# Fitting an antibody to ribosomal protein uS8

This site on small ribosomal subunit protein uS8 poses a mixed chemical problem. Leucine, methionine and tyrosine side chains lie among acidic and basic residues and stretches of exposed backbone. A binder must cover the nonpolar parts while offering partners to the polar groups it shields from water.

Target sequence: MMQDPISDMLTRIRNAQAVRKKEVVMPRSKLKMSIANVLKEEGYIVDYREEGDSTKPQLVITLKYHEGESVISEIRRVSSPALQVYKSKDELPKVKNGLGIAIISTSKGVMSDRQARRLGEGGEVLCYVS

Starting antibody Fv: VH: QVQLVQSGAEVKKPGASVKVSCKASGYTYSHPIVNWMRQAPGQGLEWMGWINSLEESTTYADKFQGRVTFTLDTSISTAYMELSRLRSDDTAVYYCARKDVKLNGAIAYWGQGTLVTVSS VL: DVVMTQSPLSLPVTLGQPASISCRSSQSLVNDDGYTLLHWYLQKPGQSPQLLIYLASKRVSGVPDRFSGSGSGTDFTLKISRVEAEDVGVYYCMQIFQVPLTFGQGTKLEIK

Computed backbone of the complex, before any changes:
């Protein structure tokens, strides 16, 4: 199976939430930072930051809980390195009838399906979050 | 229409290095991975690896690990492949190739190829 | 590594007759979502490879419908229903299931 750093990211988040950790740590990348930014803007995480030295930078995500339950209830990989799921501006998915989000990689950056619709951009569907 | 245009043919001596360029144009949305393949005269295709501009990472086939380097200059939409310590069996046509996301990421766009000849 | 084995390696065909090319992988190419991660390319003499069939059976727009791909798991077939002169070249299957990406050895189709 081809390695998928984004699938690894999502798995680390799910595992950390299952044991109620305050934070989850992973190797940094531009794409992971962009996904974390969308999660923060949409209220799914408290915050994120970069740590570590410049040769091995780490992404640290502060997980969000409400009344003892994780705010992220489901987070699922859609595209993979071997097979990309592209959607045009008119085909962008709605997750849980708009109660969740899709995170889309567009020519103008990584953003939520709502923002991609506002900008008239299609893109690669990276993951669903709800 | 998507185009990948590669640098011209090169003749090298054993022990030298070669750097092949691959300039992309015509994309409305381009996948961040650039693949590199090669084909020795009369032989089949061989994958050398890829560079992923969004992950900021490279993957090299084991055979080339330590001799090949992929780089990008995103300001001019150009990928580079450098192969060092050339041997006569590195004589091949070298291709860059990129994905079409509308075909589920199939590798659909290929450069015209760059012949690298290694001879003493 | 996934080994891709094509047969035949040489395929002389009479114009207007059908052709069939086999490709076998050393392991299943079906991913968790049920997609078959196998592509077919044609390399015409002096040209770069061109994608004909993706995901085992999907024809790229502009590829004539006399080309068809089938198969799942480890056994795959590319068929040409009626060979034309422009079909001459070397056909490759390629797996994208895992790195390193690997090709079959190629099948050289020629008009006899």
């Amino acid at each position: 199976m081809m390695q998928d750093p984004i699938s690894d990211m999502l798995t680390r988040i799910r595992n950390a939430q299952a044991v109620r950790k305050k934070e989850v740590v992973m190797p940094r990348s531009k794409l992971k930072m962009s996904i974390a930014n969308v999660l923060k803007e949409e209220g799914y995480i408290v915050d994120y930051r970069e740590e570590g030295d410049s040769t091995k930078p780490q992404l640290v995500i502060t997980l969000k809980y409400h009344e003892g339950e994780s705010v992220i209830s489901e987070i699922r990989r859609v595209s993979s390195p071997a097979l990309q799921v592209y959607k045009s501006k008119d085909e962008l998915p709605k997750v849980k009838n708009g109660l969740g989000i899709a995170i889309i990689s567009t020519s103008k950056g990584v953003m939520s399906d709502r923002q991609a619709r506002r900008l008239g951009e299609g893109g690669e569907v990276l993951c669903y979050v709800s | 229409q998507v185009q990948l245009v590669q640098s011209g043919a090169e003749v090298k001596k054993p022990g030298a290095s070669v750097k092949v360029s691959c300039k992309a144009s015509g994309y409305t949305y381009s996948h961040p991975i650039v693949n590199w393949m090669r084909q020795a005269p009369g032989q089949g295709l061989e994958w050398m690896g890829w560079i992923n501009s969004l992950e900021e990472s490279t993957t090299y086939a084991d055979k080339f690990q330590g001799r090949v380097t992929f780089t990008l200059d995103t300001s001019i939409s150009t990928a580079y492949m450098e192969l060092s310590r050339l041997r006569s069996d590195d004589t091949a046509v070298y291709y860059c190739a990129r994905k079409d996301v509308k075909l589920n990421g199939a590798i659909a766009y290929w450069g015209q190829g760059t012949l690298v000849t290694v001879s003493s | 590594d996934v080994v891709m084995t094509q047969s035949p390696l040489s395929l002389p065909v009479t114009l207007g007759q059908p052709a069939s090319i086999s490709c076998r992988s050393s392991q299943s190419l079906v991913n968790d979502d049920g997609y078959t991660l196998l592509h077919w390319y044609l390399q015409k003499p002096g040209q770069s490879p061109q994608l004909l069939i993706y995901l085992a059976s999907k024809r790229v727009s502009g590829v004539p419908d006399r080309f068809s791909g089938s198969g799942s798991g480890t056994d795959f077939t590319l068929k040409i229903s009626r060979v034309e002169a422009e079909d001459v070249g070397v056909y490759y299957c390629m797996q994208i299931f895992q790195v390193p990406l690997t090709f079959g050895q190629g099948t050289k189709l020629e008009i006899k």

The structures here are models, and all effects on binding are predictions made by evaluating them, not measurements. HC and LC mark the antibody's heavy and light chains, each numbered sequentially; residues without a chain label belong to uS8. Each variant is built from and compared with the reference, the best design so far.

## Around Y86 and the P81–Q84 loop

The first variant combines V to I at HC position 101, K to R at HC position 102 and L to I at LC position 37. It is predicted to bind much more tightly and becomes the reference. Both HC residues still lie against Y86, and the arginine adds a hydrogen bond to it. LC I37 reaches A82 as well as L83, while HC E55 gains a hydrogen bond to S29. Fuller nonpolar coverage and new polar contacts may both contribute.

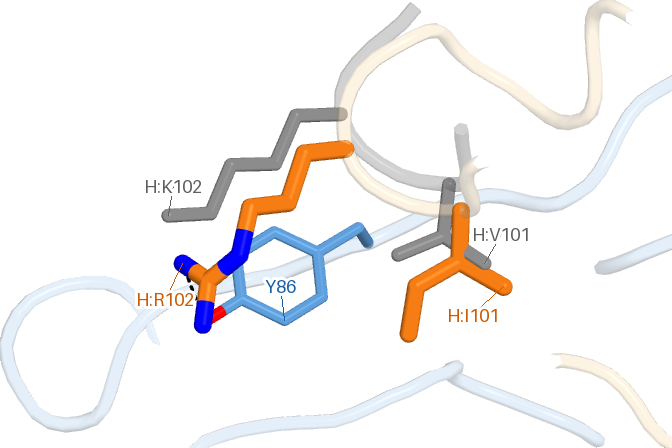
V to I at HC position 101 and K to R at HC position 102 beside Y86, with old side chains gray, new ones orange and target residues blue. These views use one predicted model apiece and draw its polar contacts as dashes; only those that persist from model to model count as bonds in the text.

Next come P to Y at HC position 32, K to E at HC position 99 and N to S at HC position 104. Computed binding goes up, and all three are carried forward. HC E99 rests against Q84, replacing the lysine's hydrogen bonds to P81 and Q84. HC S104 gives up contact with L83 but keeps the backbone pairing with Q84. HC Y32 has no steady partner, yet neighboring HC H31 now reaches L31 and E124, so the benefit may be indirect.

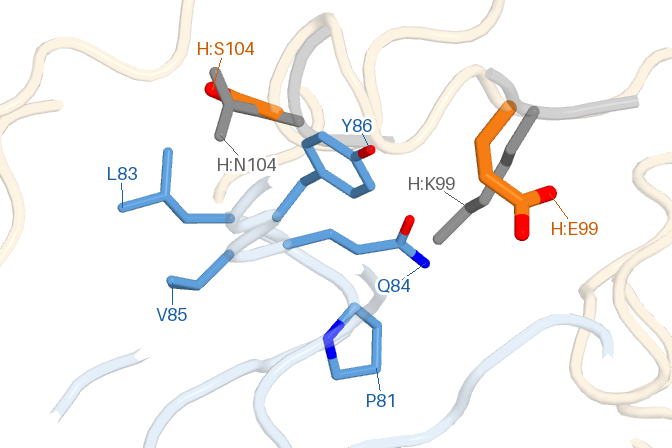
N to S at HC position 104 and K to E at HC position 99, with P81, L83 and Q84.

With R to E at HC position 102 and F to Y at LC position 97, computed binding is essentially unchanged, and the reference stands. Glutamate lies against Y86 as arginine does, and LC Y97 adds a backbone hydrogen bond to Q3. Positive charge at HC position 102 may be dispensable, unless the two mutations offset each other.

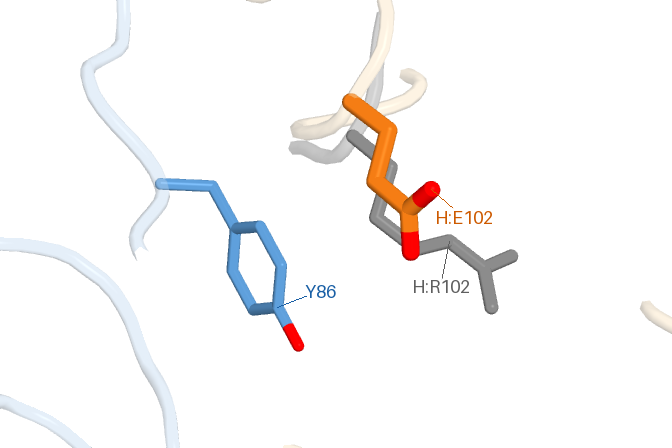
R to E at HC position 102, beside Y86.

A variant with S to D at HC position 53, I to V at HC position 101 and S to L at HC position 104 is strongly disfavored by the calculation. It cannot be placed reliably on the target, so contacts offer no explanation. In the reference, HC I101 touches Y86 and HC S104 pairs with Q84, while HC S53 has no consistent partner.

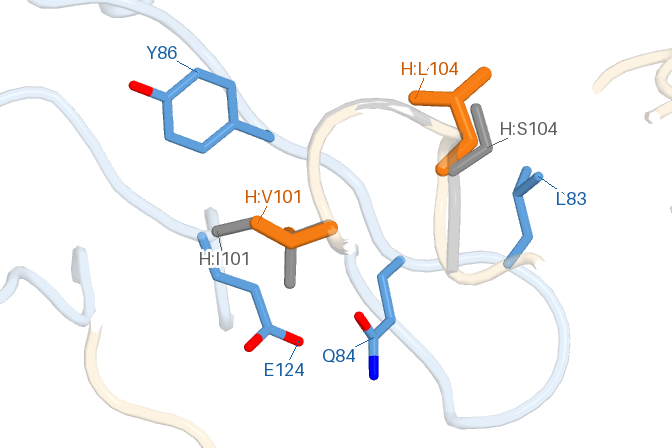
S to L at HC position 104 and I to V at HC position 101, with L83, Q84 and Y86.

## The R28–L31 segment and P81

Combining L to F at HC position 54, S to Y at HC position 104 and I to V at LC position 96 sends computed binding sharply down. Both aromatic residues keep their backbone hydrogen bonds, and the tyrosine even reaches L83. However, the shorter LC V96 only grazes A82, HC W50 leaves P81, and HC E56 loses its bond to the K30 backbone. The larger rings may displace their neighbors.

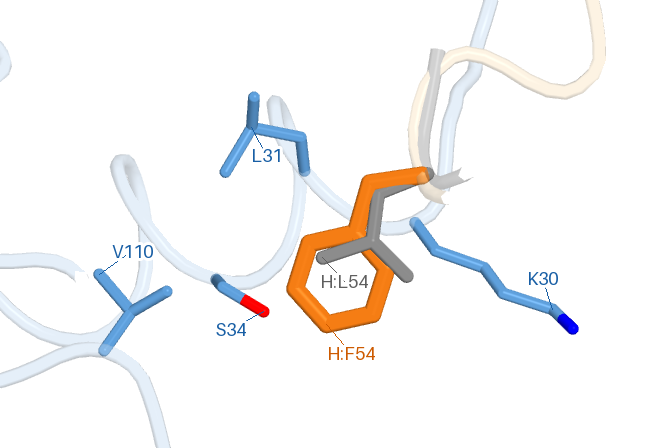
L to F at HC position 54, near K30 and L31.

Another variant carries L to Y at HC position 54, E to S at HC position 99 and I to Y at HC position 101. It is predicted to bind far more weakly. HC Y54 touches L31 but loses the leucine's backbone pairing with K30 and L31, and HC S99 scarcely reaches Q84. HC Y101 still meets Y86. Neither aromatic replacement at HC position 54 preserves the bond from HC E56 to the K30 backbone, suggesting that rings fit awkwardly here.

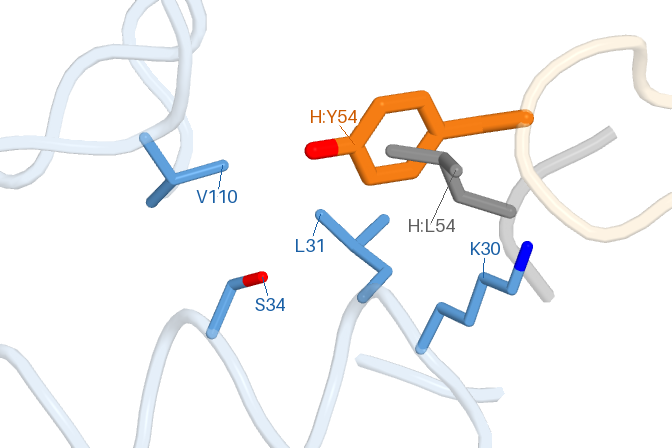
L to Y at HC position 54, near K30 and L31.

For E to D at HC position 56, E to P at HC position 99 and I to E at HC position 101, computed binding drops steeply. Aspartate preserves the R28 salt bridge and the K30 backbone bond, so the cause may lie elsewhere. Proline largely withdraws from Q84 and restricts the loop's backbone, while HC E101 brings a charge against Q84 and Y86.

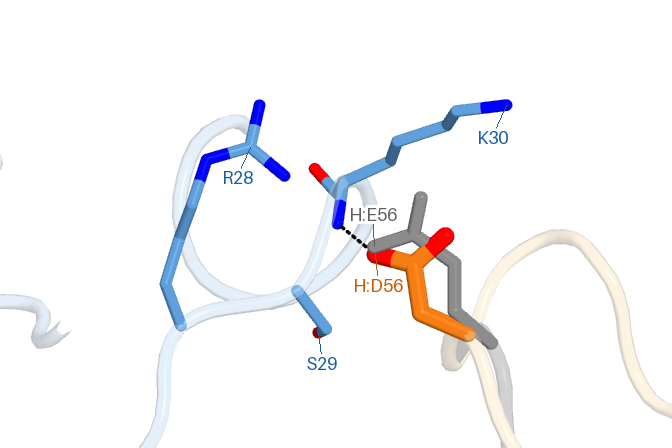
E to D at HC position 56, with R28, S29 and K30.

Pairing W to V at HC position 50 with Q to M at LC position 98 is heavily disfavored by the calculation. The broad tryptophan ring rests on P81, whereas valine makes no lasting target contact, probably for lack of reach. LC M98 gains a contact with M1, but HC Y29 also shifts away from T106 and S107.

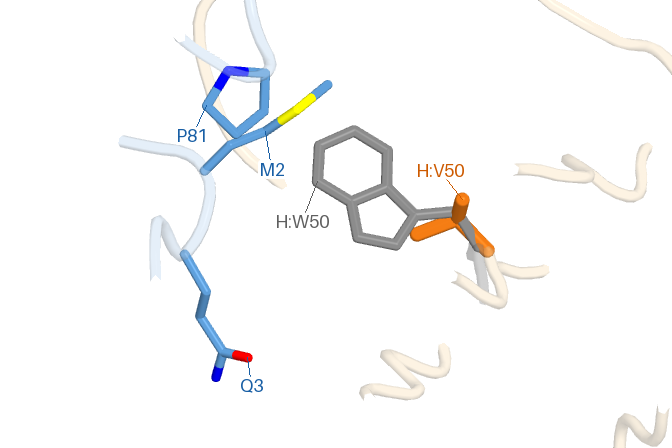
W to V at HC position 50, with M2, Q3 and P81.

## Along Q84, Y86 and the T106–S107 loop

Take E to D at HC position 56, G to L at HC position 105 and Q to T at LC position 98. This variant is predicted to bind much more weakly, and its placement is too uncertain to read contacts from. In the reference, HC G105 just brushes Q84. Glycine fits tight spaces and unusual backbone angles, which leucine might not manage here.

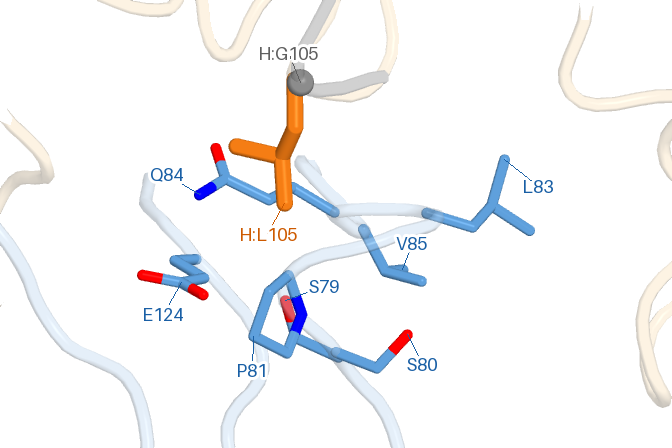
G to L at HC position 105, overlaid on the reference pose near P81, L83 and Q84.

With D to S at HC position 100 and I to E at HC position 101, computed binding goes down. Neither residue at HC position 100 holds a steady target contact. HC E101 stays against Y86, but HC R102 loses its contact there. Both variants containing HC E101 fare poorly, possibly because stripping water from a carboxylate is costly, though neither isolates that mutation.

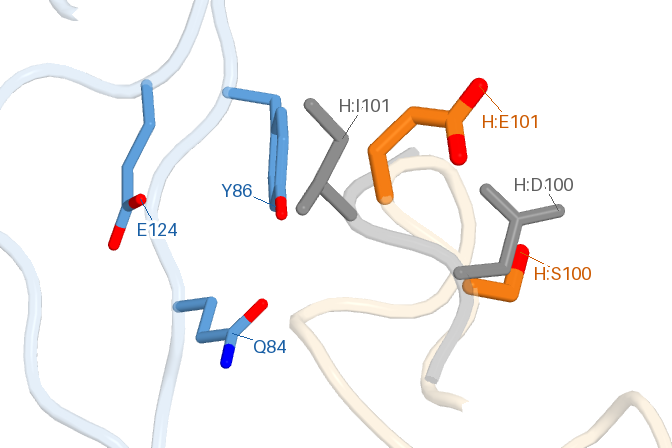
I to E at HC position 101 and D to S at HC position 100, with Q84, Y86 and E124.

Y to T at HC position 29, E to T at HC position 56 and I to Y at HC position 101 together lower computed binding greatly. HC T29 loses the tyrosine's contacts with T106 and S107. Short, neutral HC T56 forfeits both the R28 salt bridge and the K30 backbone bond. HC Y101 keeps touching Y86, although HC R102 no longer does. Any of these losses could matter.

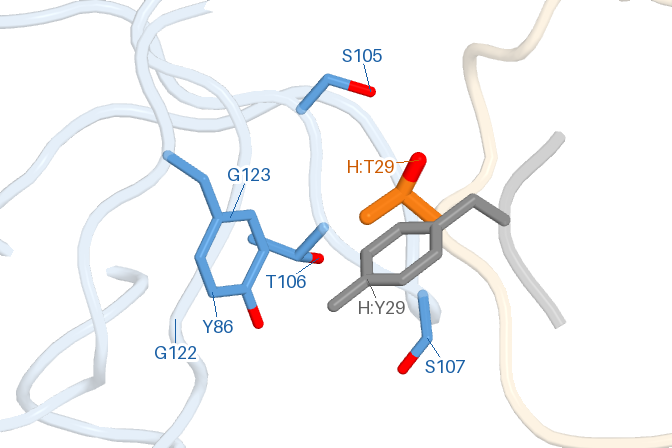
Y to T at HC position 29, near S105, T106 and S107.

The variant with Y to F at HC position 29 and G to R at HC position 105 is predicted to bind far more weakly. No dependable model of the complex emerges, so the cause is uncertain. Phenylalanine removes only a hydroxyl, whereas arginine adds bulk and charge. Together with the leucine variant, this hints that HC position 105 has little room.

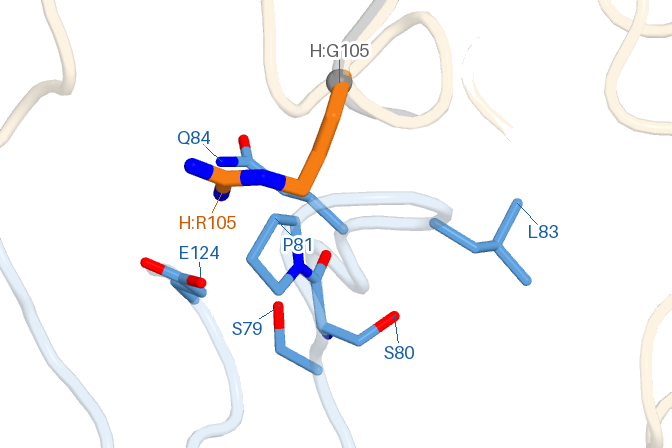
G to R at HC position 105, overlaid on the reference pose near P81, L83 and Q84.

## The N terminus and the surface around L31

E to L at HC position 55, L to V at LC position 55 and Q to F at LC position 98 are, as a set, strongly disfavored by the calculation. HC L55 touches P5, I6 and L31 just as glutamate does, so greater hydrophobicity brings no new partners. LC F98 reaches M1, but LC V55 nearly loses L83, and HC Y29 leaves T106 and S107. These losses may outweigh the gains.

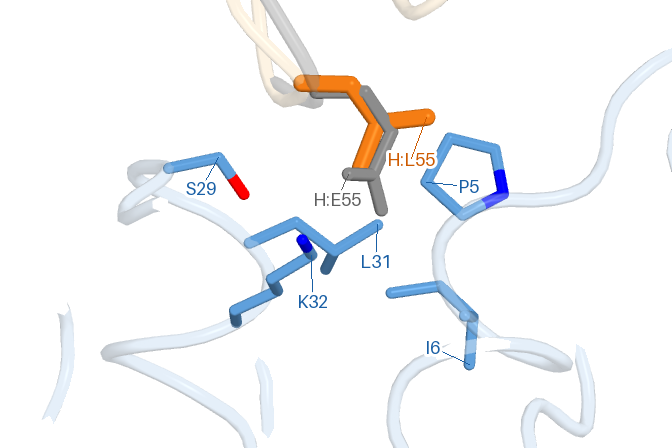
E to L at HC position 55, with P5, I6 and L31.

After L to A at HC position 54 and T to V at HC position 58, the antibody is predicted to bind more weakly. Alanine still touches L31 but loses the K30 contact and the backbone pairing with both residues. HC position 58 has no regular partner before or after. Leucine's side chain plausibly helps seat the loop so that its backbone can form hydrogen bonds.

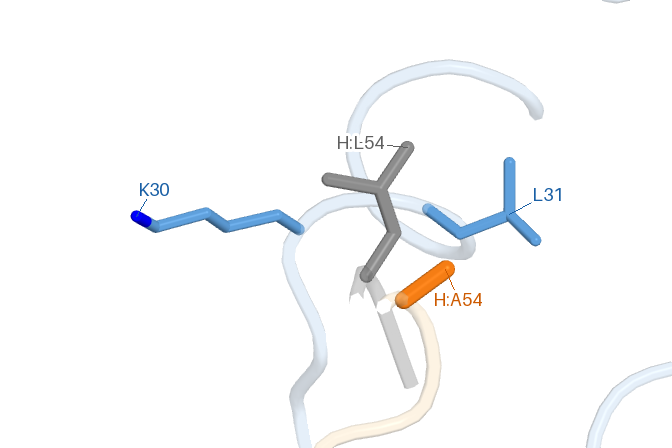
L to A at HC position 54, beside K30 and L31.

With H to R at HC position 31 and V to T at LC position 99, computed binding goes up, and the variant becomes the reference. Arginine keeps the L31 contact and turns histidine's hydrogen bond with E124 into a salt bridge, as suits a long side chain with a charged tip. Where valine only skims M1, LC T99 hydrogen-bonds to its backbone and lies against M2. Either mutation, or both, could account for the gain.

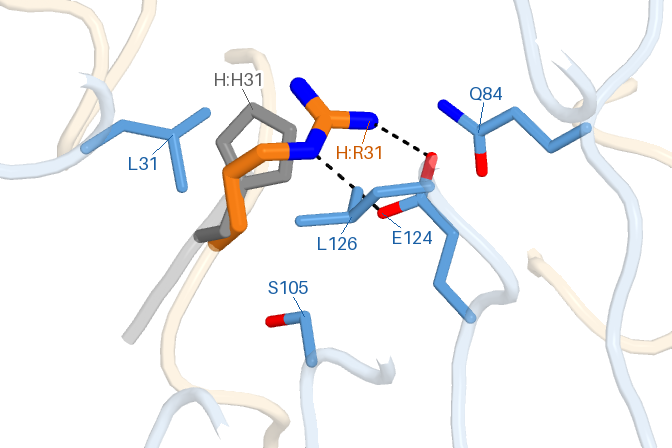
H to R at HC position 31, with L31 and E124.

## The whole interface

The best design overall is predicted to bind much more tightly than the start. It carries the new residues R31, Y32, E99, I101, R102 and S104 in HC, and I37 and T99 in LC.

Final sequence: VH: QVQLVQSGAEVKKPGASVKVSCKASGYTYSRYIVNWMRQAPGQGLEWMGWINSLEESTTYADKFQGRVTFTLDTSISTAYMELSRLRSDDTAVYYCAREDIRLSGAIAYWGQGTLVTVSS VL: DVVMTQSPLSLPVTLGQPASISCRSSQSLVNDDGYTILHWYLQKPGQSPQLLIYLASKRVSGVPDRFSGSGSGTDFTLKISRVEAEDVGVYYCMQIFQTPLTFGQGTKLEIK

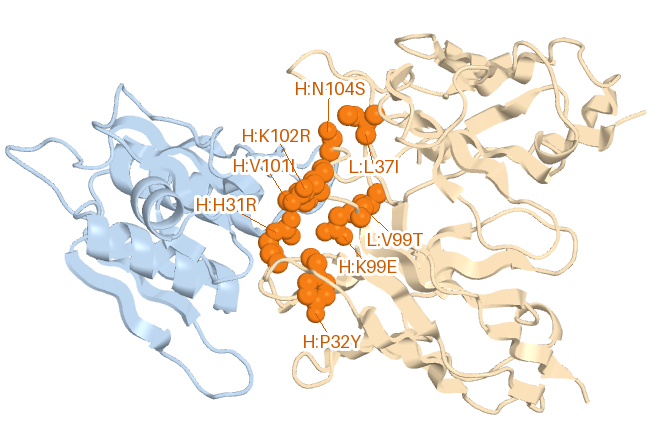
The final complex, with uS8 pale blue, the antibody pale orange and side chains that differ from the start as orange spheres.

Because the mutations come in groups, each positional preference is an inference. The predictions favor aliphatic side chains on the target's nonpolar patches: HC L54 against K30 and L31, HC I101 against Y86, and LC I37, LC L55 and LC I96 around A82 and L83. They favor keeping aromatic residues at HC position 29, beside T106 and S107, and HC position 50, beside P81.

Among polar contacts, they favor an acid at HC position 56 for R28, arginine at HC position 31 for E124, glutamate at HC position 99 for Q84, and threonine at LC position 99 for the M1 backbone. Small residues appear to suit HC positions 104 and 105. The calculation disfavors variants that add bulk at those two positions, put a ring or alanine at HC position 54, place an acid at HC position 101, or shorten the side chains covering the P81–Q84 loop without making up the contacts elsewhere.